Biochemist: The target is a NusG family transcription termination/antitermination protein from Bacteroidales, possibly a single domain: MSDNHIHPSTRPATKNVDRAGGVPTPRWHVAIVNHNAEHTIARTIAAQGIPTYVASQPQLRIWRDGRRRHIDHVVIPSTIFIHCTEPQRRTLLQTTPGLHRFLIDRATATPPRPATIPGQQIQRLRFML

The starting antibody Fv is: VH: EVQLVESGGGLVQPGGSLRLSCAASGFTFDDAFIHWVRQAPGKGLEWVASIFPGLNLKYYADSVKGRFTISADTSKNTAYLQMNSLRAEDTAVYYCARPRVDSDGSRFAYWGQGTLVTVSS VL: DIQMTQSPSSLSASVGDRVTITCRASQSGDFDLAWYQQKPGKAPKLLIYSYDELQSGVPSRFSGSRSGTDFTLTISSLQPEDFATYYCQQRNRNNRYTFGQGTKVEIK

Co-folded model of the target and the binder:
């Protein structure tokens, strides 16, 4: 989904005290999902126009019966990355079956807040895989 | 402070109708699910229906599908459960409940006090 | 839908005992399980969400764990106020919910 960052000038001040007069900025969040559901859940979220990333690697798989097929092997199990705003994150947590939780940064944030990843680190993962 | 208050329970004959209300305060109404959960006397908990008002998403248990309708009025911060074609097995205390929305994934963190529905001749 | 089989259906224990209650889901791989306590005449109270996360304000003697499709609620040292019925609950892929049938804990 295309994201237009035009800031409406008519928003109530009290509702926007945490925002610099505009739309919240998406961040990459780390979601824990049901095992083996990483691609399915990521596609469901992406279909809503919210970018996702699954750390995966092409792999040739050979079954016992000799069939051969290329698959996208998930290299960080039960984990997907979601580029979303905080309101979107809260909505996804509630509405997406199999999305268990988001990782929380308790070590460096006061108060604790959802962990985020710089977009450059996501690009590095894509490059390596 | 999150508060949920159910109302609209009472005595009704089989085949009759009632509308339950869940008045909510202390949170942004349209960014969280509101759930209805019932408990027949002496029995366990049974999920009935859910609504996410901001997206108008609605879900029903098979036991009530086609007879019950969940809805919400965002201007009144109130969810409703319209119960039609009531049966004796619908006799229960009806609770509304909602999750916390602050990233912990809880589903039924806040509960109302419940309202009793009795379906009896 | 996911079926939840909770055991035992009831138990009696003394103050100070370690109590365990098990909930078995009909399908594997699900992390989205919660535990509730309900005292007579009261609404249920959330204890554990995400199978092992302790809800704010819940005493640390309560804990949750998982092994495959078996989920366990443990009360490490039973207290008199823990007399209650306990329920597990899970959400399926269609945003539908199922509760276990409950476990009544009675204090000797």
């Amino acid at each position: 989904m295309s994201d237009n960052h035009i800031h409406p000038s008519t928003r109530p001040a009290t509702k926007n005290v945490d925002r610099a007069g505009g739309v919240p900025t998406p961040r990459w969040h780390v979601a824990i999902v049901n095992h083996n559901a990483e691609h399915t859940i990521a596609r469901t979220i992406a279909a809503q126009g919210i970018p996702t990333y699954v750390a995966s690697q092409p792999q040739l798989r050979i079954w016992r019966d000799g069939r051969r097929r290329h698959i996208d092997h998930v290299v960080i199990p039960s984990t997907i990355f979601i580029h979303c705003t905080e309101p979107q994150r809260r909505t996804l947590l509630q509405t997406t079956p199999g999305l268990h939780r988001f990782l929380i940064d308790r070590a460096t944030a006061t108060p604790p807040r959802p962990a985020t990843i710089p977009g450059q680190q996501i690009q590095r993962l894509r490059f390596m895989l | 402070e999150v508060q949920l208050v159910e109302s609209g329970g009472g005595l009704v004959q089989p085949g009759g109708s009632l509308r339950l209300s869940c008045a909510a305060s202390g949170f942004t109404f349209d960014d969280a699910f509101i759930h209805w959960v019932r408990q027949a006397p002496g029995k366990g908990l049974e999920w009935v229906a859910s609504i996410f008002p901001g997206l108008n998403l609605k879900y029903y248990a098979d036991s009530v599908k086609g007879r019950f309708t969940i809805s919400a009025d965002t201007s009144k911060n109130t969810a409703y459960l319209q119960m039609n074609s009531l049966r004796a097995e619908d006799t229960a205390v009806y609770y509304c409940a909602r999750p916390r929305v602050d990233s912990d994934g809880s589903r039924f963190a806040y509960w109302g006090q419940g309202t009793l529905v009795t379906v009896s001749s | 839908d996911i079926q939840m089989t909770q055991s035992p259906s009831s138990l009696s224990a003394s103050v100070g005992d370690r109590v365990t209650i098990t909930c078995r889901a009909s399908q594997s791989g699900d992390f989205d399980l919660a535990w509730y306590q309900q005292k007579p005449g009261k609404a249920p109270k959330l204890l554990i969400y995400s199978y092992d996360e302790l809800q704010s304000g819940v005493p640390s003697r309560f804990s949750g764990s998982r092994s495959g499709t078996d989920f366990t609620l443990t009360i490490s040292s039973l207290q008199p106020e823990d007399f209650a019925t306990y329920y597990c609950q899970q959400r399926n892929r269609n945003n539908r919910y199922t509760f276990g049938q409950g476990t009544k804990v009675e204090i000797k």

Where does it sit?

Structural biologist: On the target's helical stretch around Thr91, Gln94 and Thr95, the loop from Thr96 to Leu99, strand residues His100 and Arg101, and nearby Asn34. Numbering is sequential along each chain, and antibody residues always carry their chain's name. All structures and outcomes here come from computation, not experiment.

Biochemist: The first trial changes heavy-chain aspartate 31 to glutamate, phenylalanine 33 to leucine and leucine 55 to threonine.

Structural biologist: Predicted affinity decreases, and no reliable pose emerges. In CDR-H1, heavy-chain Asp31 and Phe33 hydrogen-bond to target Gln94 through their backbones, and the ring lies against Gln94 and Thr95. Heavy-chain Leu55 only grazes Thr91. Lost ring packing may matter, but the changes can't be separated.

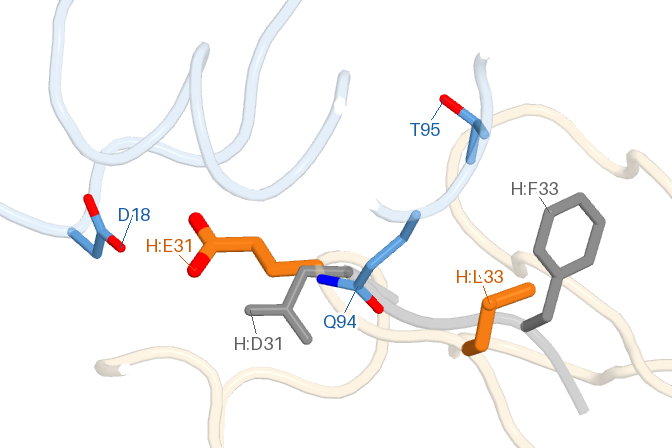
Heavy-chain Asp31 to glutamate and Phe33 to leucine near target Gln94 and Thr95, with old side chains gray, new ones orange and target residues blue. The close-ups each come from a single predicted structure, whose polar contacts are dashed; a bond that most other predictions lack is treated as absent in the text.

Biochemist: What about heavy-chain arginine 107 to valine?

Structural biologist: Predicted affinity decreases sharply. This CDR-H3 arginine has no stable target contact, so contacts don't explain why the pose becomes uncertain. It may support the loop's shape.

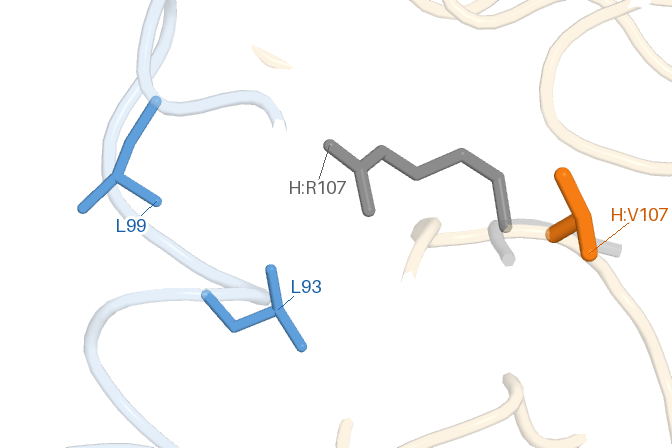
Heavy-chain Arg107 to valine, with target Leu93 and Leu99.

Biochemist: And heavy-chain valine 101 to leucine, with light-chain serine 50 to glutamine?

Structural biologist: There is a large decrease in predicted affinity, with no dependable pose. The valine brushes target Arg90 and Gln94, and the serine brushes His100. Both replacements are longer, so either might crowd the interface.

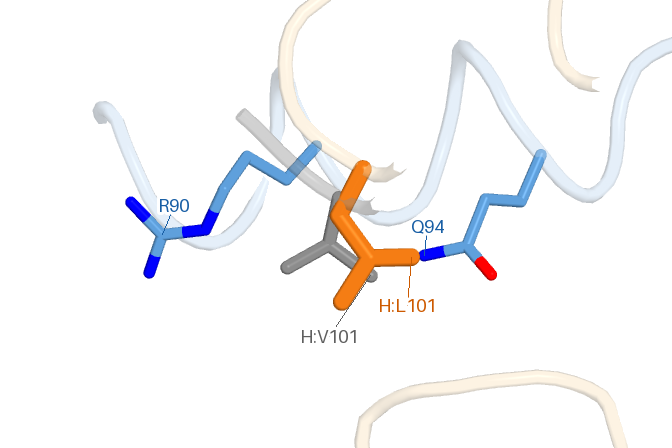
Heavy-chain Val101 to leucine, laid onto the baseline pose beside target Arg90 and Gln94.

Biochemist: Light-chain phenylalanine 31 to tyrosine and arginine 91 to tryptophan?

Structural biologist: Predicted affinity decreases steeply, and the placement becomes unreliable. The phenylalanine rests on target Asn34 and His100, while the CDR-L3 arginine hydrogen-bonds to the backbone of Gln94 and Thr96. A rigid indole probably can't reproduce those bonds, though neither change is isolated.

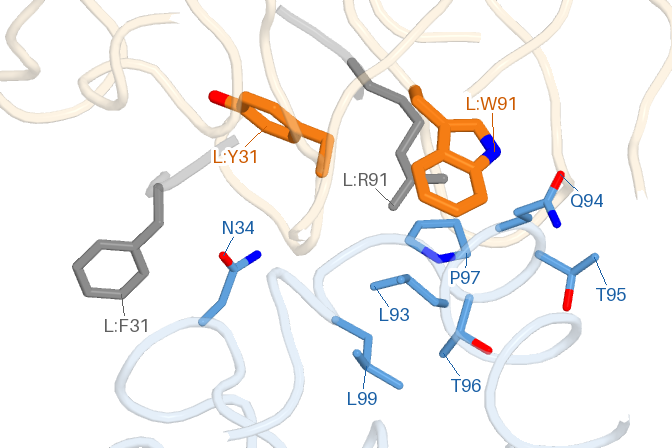
Light-chain Arg91 to tryptophan and Phe31 to tyrosine, with target Asn34, Gln94 and Thr96.

Biochemist: Heavy-chain alanine 32 to serine?

Structural biologist: Predicted affinity increases, making this the baseline. Either residue only skims target Gln94, but neighbouring heavy-chain Asp31 gains a salt bridge with Arg90. The hydroxyl may act indirectly, by adjusting CDR-H1.

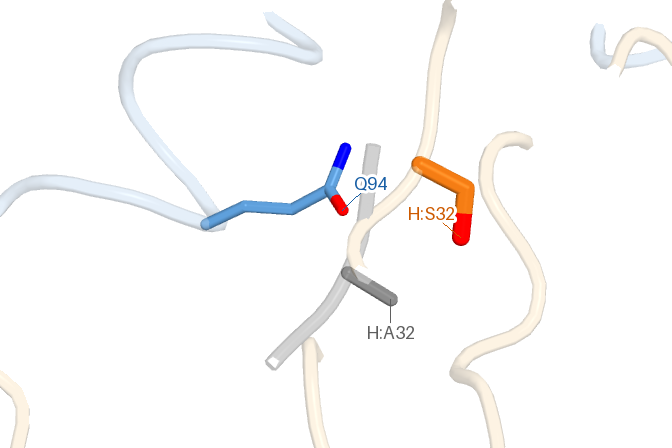
Heavy-chain Ala32 to serine beside target Gln94.

Biochemist: How does heavy-chain phenylalanine 52 to leucine fare?

Structural biologist: Predicted affinity decreases greatly, leaving no trustworthy pose. This CDR-H2 ring lies against target Gln94 and Thr95. Leucine is also hydrophobic, so the ring's breadth and flatness seem to be what counts.

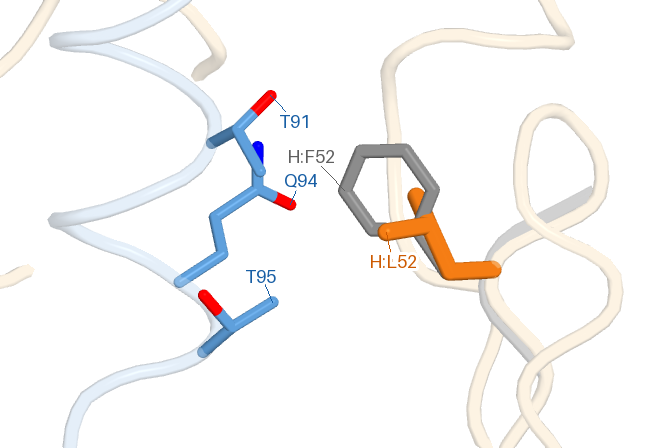
Heavy-chain Phe52 to leucine, laid onto the baseline pose near target Thr91, Gln94 and Thr95.

Biochemist: Light-chain phenylalanine 31 to histidine and aspartate 32 to asparagine?

Structural biologist: Predicted affinity is essentially unchanged, so the baseline stays. The histidine keeps the backbone bond and packing with target Asn34 but loses His35 and His100. The asparagine still rests on His100 and adds a bond to its backbone, while light-chain Ser50 also gains a bond to His100. Gains and losses may cancel.

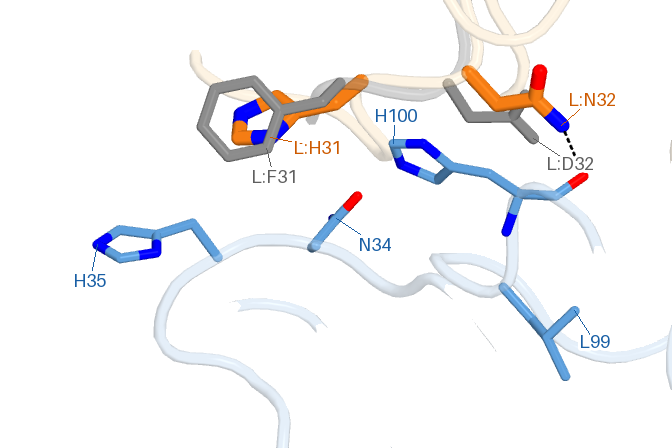
Light-chain Phe31 to histidine and Asp32 to asparagine, with target Asn34, His35 and His100.

Biochemist: Heavy-chain phenylalanine 33 to threonine and aspartate 104 to serine?

Structural biologist: An increase in predicted affinity carries both forward. The threonine keeps the backbone bond to target Gln94 and trades ring packing for a side-chain hydrogen bond to it. The aspartate's backbone bond with target Phe102 and packing on Ile104 disappear, and the serine makes no lasting contact. Which change helps is unresolved.

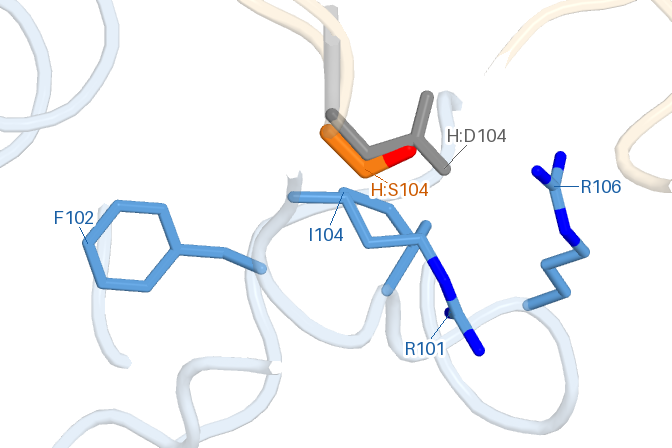
Heavy-chain Asp104 to serine, with target Arg101, Phe102 and Ile104.

Biochemist: Heavy-chain serine 32 to histidine and arginine 100 to proline?

Structural biologist: Predicted affinity increases, and both join the baseline. Position 32 still just grazes target Gln94, and neither residue at 100 holds the target, but the pose shifts. Heavy-chain Val101 lets go of Arg89, Arg90 and Gln94. Instead, heavy-chain Asp102 forms a salt bridge with Arg89, and the backbones of heavy-chain Ser103 and Gly105 bond to Gln94 and Leu93 respectively. Proline's rigidity may reshape CDR-H3, though the histidine could contribute.

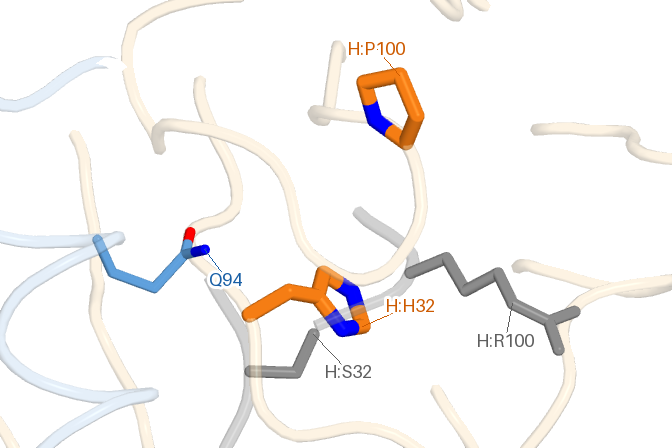
Heavy-chain Ser32 to histidine and Arg100 to proline, with target Gln94.

Biochemist: Light-chain serine 50 to threonine and arginine 91 to asparagine?

Structural biologist: Predicted affinity decreases markedly, without a credible pose. The serine hydrogen-bonds to and nestles against target His100; the arginine reaches Gln94's backbone and lies on Pro97. Asparagine may be too short, or threonine's extra methyl too bulky.

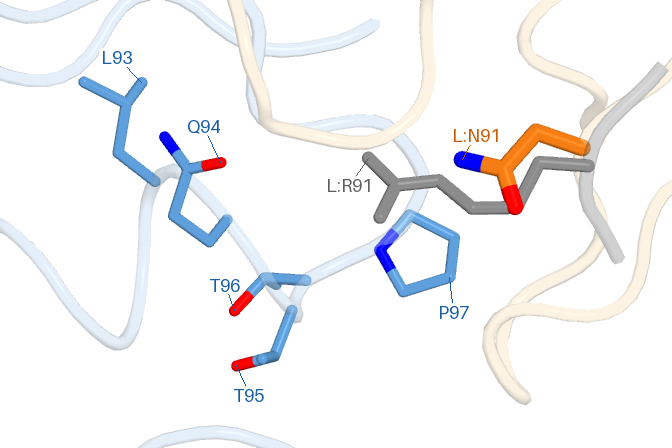
Light-chain Arg91 to asparagine, laid onto the baseline pose near target Gln94 and Pro97.

Biochemist: Light-chain serine 50 to phenylalanine, by itself?

Structural biologist: Predicted affinity decreases drastically, and the complex can't be placed with confidence. Phenylalanine removes the hydroxyl that bonds to target His100 and puts a big ring in what is probably a tight spot on CDR-L2.

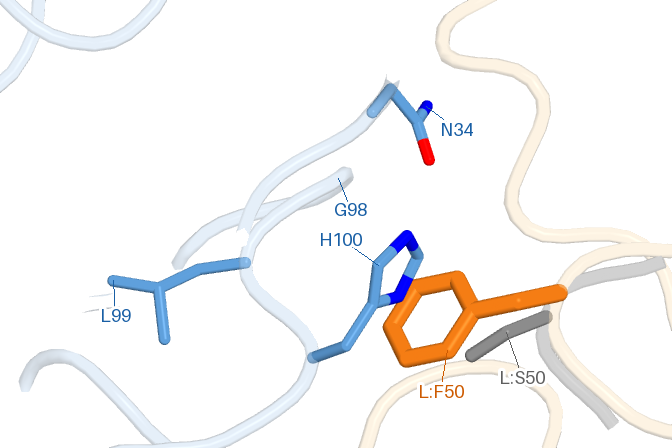
Light-chain Ser50 to phenylalanine, laid onto the baseline pose near target Asn34 and His100.

Biochemist: Heavy-chain serine 104 to asparagine, with light-chain aspartate 32 to alanine and serine 50 to aspartate?

Structural biologist: The decrease in predicted affinity is large. In the baseline both serines touch target His100, and light-chain Asp32 rests on Pro97 and bonds to Gly98's backbone. Now the pose shifts, both light-chain positions disengage, and the asparagine merely brushes Leu93 and Gln94. Light-chain Glu53's salt bridge with Arg101 goes too, as do backbone bonds to Asn34 and Leu93. The polar contacts here may depend on one another.

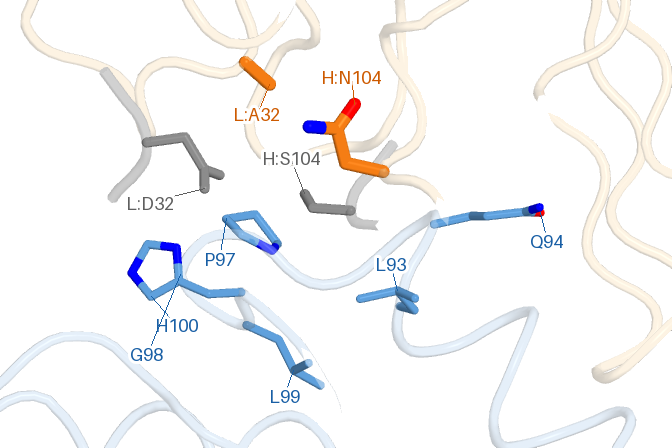
Heavy-chain Ser104 to asparagine and light-chain Asp32 to alanine, with target Gln94, Gly98 and His100.

Biochemist: Heavy-chain threonine 28 to glutamate and threonine 33 to phenylalanine, with light-chain phenylalanine 31 to tyrosine?

Structural biologist: Predicted affinity increases, so all three are kept, though none can be credited alone. Heavy-chain position 28 stays clear of the target. The restored ring covers Gln94 and Thr95 in place of threonine's side-chain bond. The tyrosine keeps the Asn34 backbone bond and Pro97 packing but leaves Ala37 and Gly98. Heavy-chain Pro100 gains a backbone bond to Gln94, and heavy-chain Asp102 settles against Arg90, albeit near like-charged Glu86. Heavy-chain Gly105 releases Leu93, and light-chain Asn95 stops packing on Thr95. Tyrosine's acceptance here points to the tryptophan as the earlier problem, though the background differs.

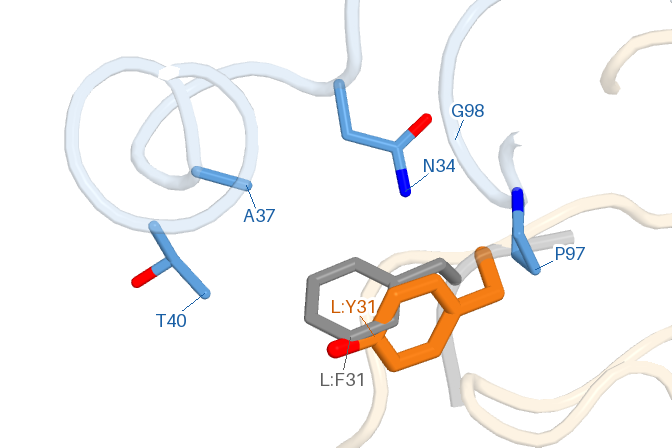
Light-chain Phe31 to tyrosine, with target Asn34, Ala37, Pro97 and Gly98.

Biochemist: Heavy-chain phenylalanine 52 to proline and proline 100 to arginine, with light-chain aspartate 30 to leucine?

Structural biologist: Predicted affinity decreases heavily, and no convincing pose remains. The ring spanning target Thr91, Gln94 and Thr95 is gone, as is the proline that bonds to Gln94. The aspartate hardly touches Asn34. Given the earlier result with leucine at heavy-chain 52, losing the ring could be enough.

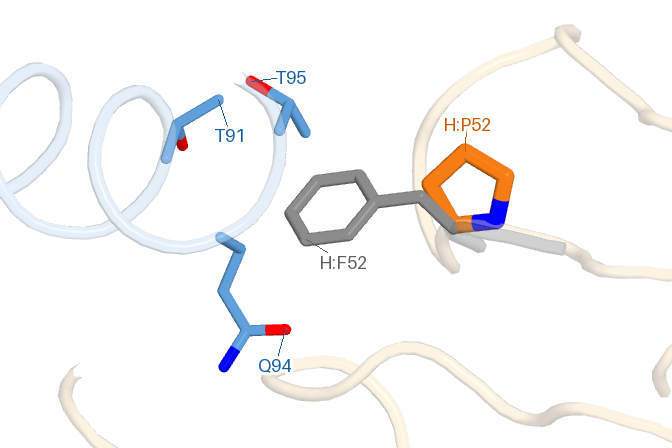
Heavy-chain Phe52 to proline, laid onto the baseline pose near target Thr91, Gln94 and Thr95.

Biochemist: Heavy-chain leucine 57 to valine and proline 100 to threonine?

Structural biologist: Predicted affinity decreases substantially. The leucine's slight touch on target Thr95 and the proline's bond to Gln94 both vanish as the pose shifts. Heavy-chain Asp102 leaves Arg89 and Arg90, heavy-chain Val101 returns to them, and heavy-chain Asp31 bonds to Gln94 again. This resembles the earlier arrangement, suggesting that proline sets the loop's position, although the valine change isn't excluded.

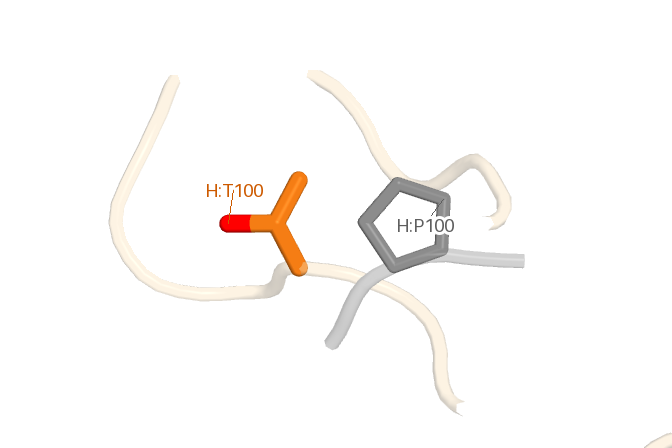
Heavy-chain Pro100 to threonine, with no target residue near enough to draw.

Biochemist: Heavy-chain serine 103 to isoleucine, with light-chain aspartate 30 to tyrosine and tyrosine 31 to glutamine?

Structural biologist: A large decrease in predicted affinity comes with an uncertain pose. The serine's backbone bonds to target Gln94, the aspartate skims Asn34, and the original tyrosine bonds to Asn34 and rests on Pro97. Branched isoleucine might distort CDR-H3, or moving the ring along CDR-L1 might spoil its fit.

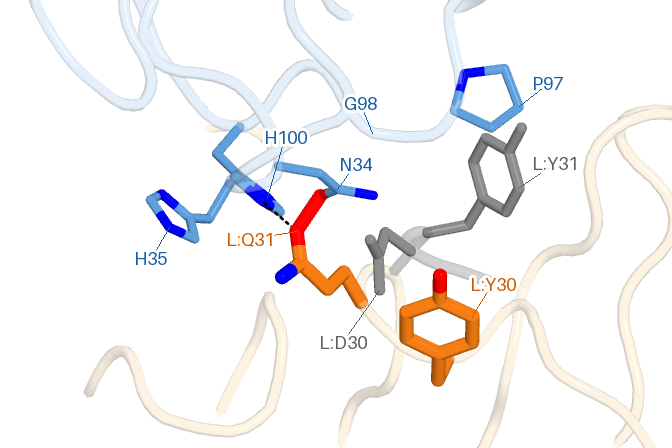
Light-chain Tyr31 to glutamine and Asp30 to tyrosine, with target Asn34, His35 and Pro97.

Biochemist: Which design comes out best?

Structural biologist: The one with heavy-chain Glu28, His32, Pro100 and Ser104 and light-chain Tyr31. Its predicted affinity is far above the start's, with a confidently modelled interface: VH: EVQLVESGGGLVQPGGSLRLSCAASGFEFDDHFIHWVRQAPGKGLEWVASIFPGLNLKYYADSVKGRFTISADTSKNTAYLQMNSLRAEDTAVYYCARPPVDSSGSRFAYWGQGTLVTVSS VL: DIQMTQSPSSLSASVGDRVTITCRASQSGDYDLAWYQQKPGKAPKLLIYSYDELQSGVPSRFSGSRSGTDFTLTISSLQPEDFATYYCQQRNRNNRYTFGQGTKVEIK

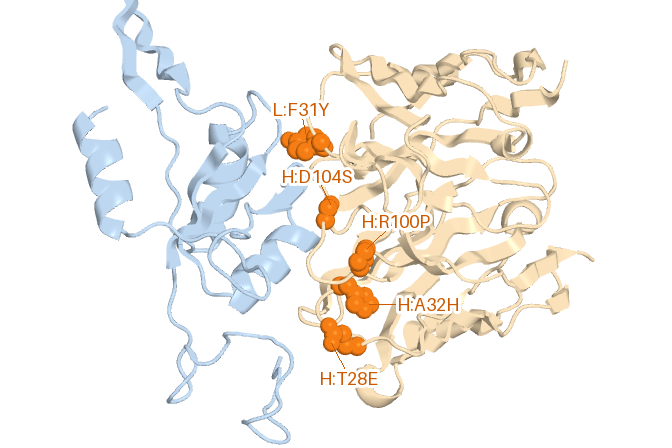
The final complex, with the target pale blue, the antibody pale orange and side chains that differ from the start as orange spheres.

Biochemist: So what does this target want?

Structural biologist: The predictions favor surrounding target Gln94 with backbone hydrogen bonds, here from heavy-chain Phe33, Pro100, Ser103 and Gly105, and covering its helix with aromatic rings. Heavy-chain Phe52 looks especially important, whereas heavy-chain 33 also accepts threonine. Acidic heavy-chain Asp102 and light-chain Glu53 pair with Arg89 and Arg101.

On the light chain, they favor small, polar Ser50 and a hydrogen-bonding residue at 32 beside target His100, and rings at 31 and 51 near Asn34. Long Arg91 and polar Asn95 reach the target's backbone and flank Pro97.

They disfavor enlarging light-chain Ser50 or losing the heavy-chain Phe52 ring and, less certainly since other changes came along, replacing light-chain Arg91 or heavy-chain Pro100. Heavy-chain Arg107 is also best kept: a residue can matter without holding the target.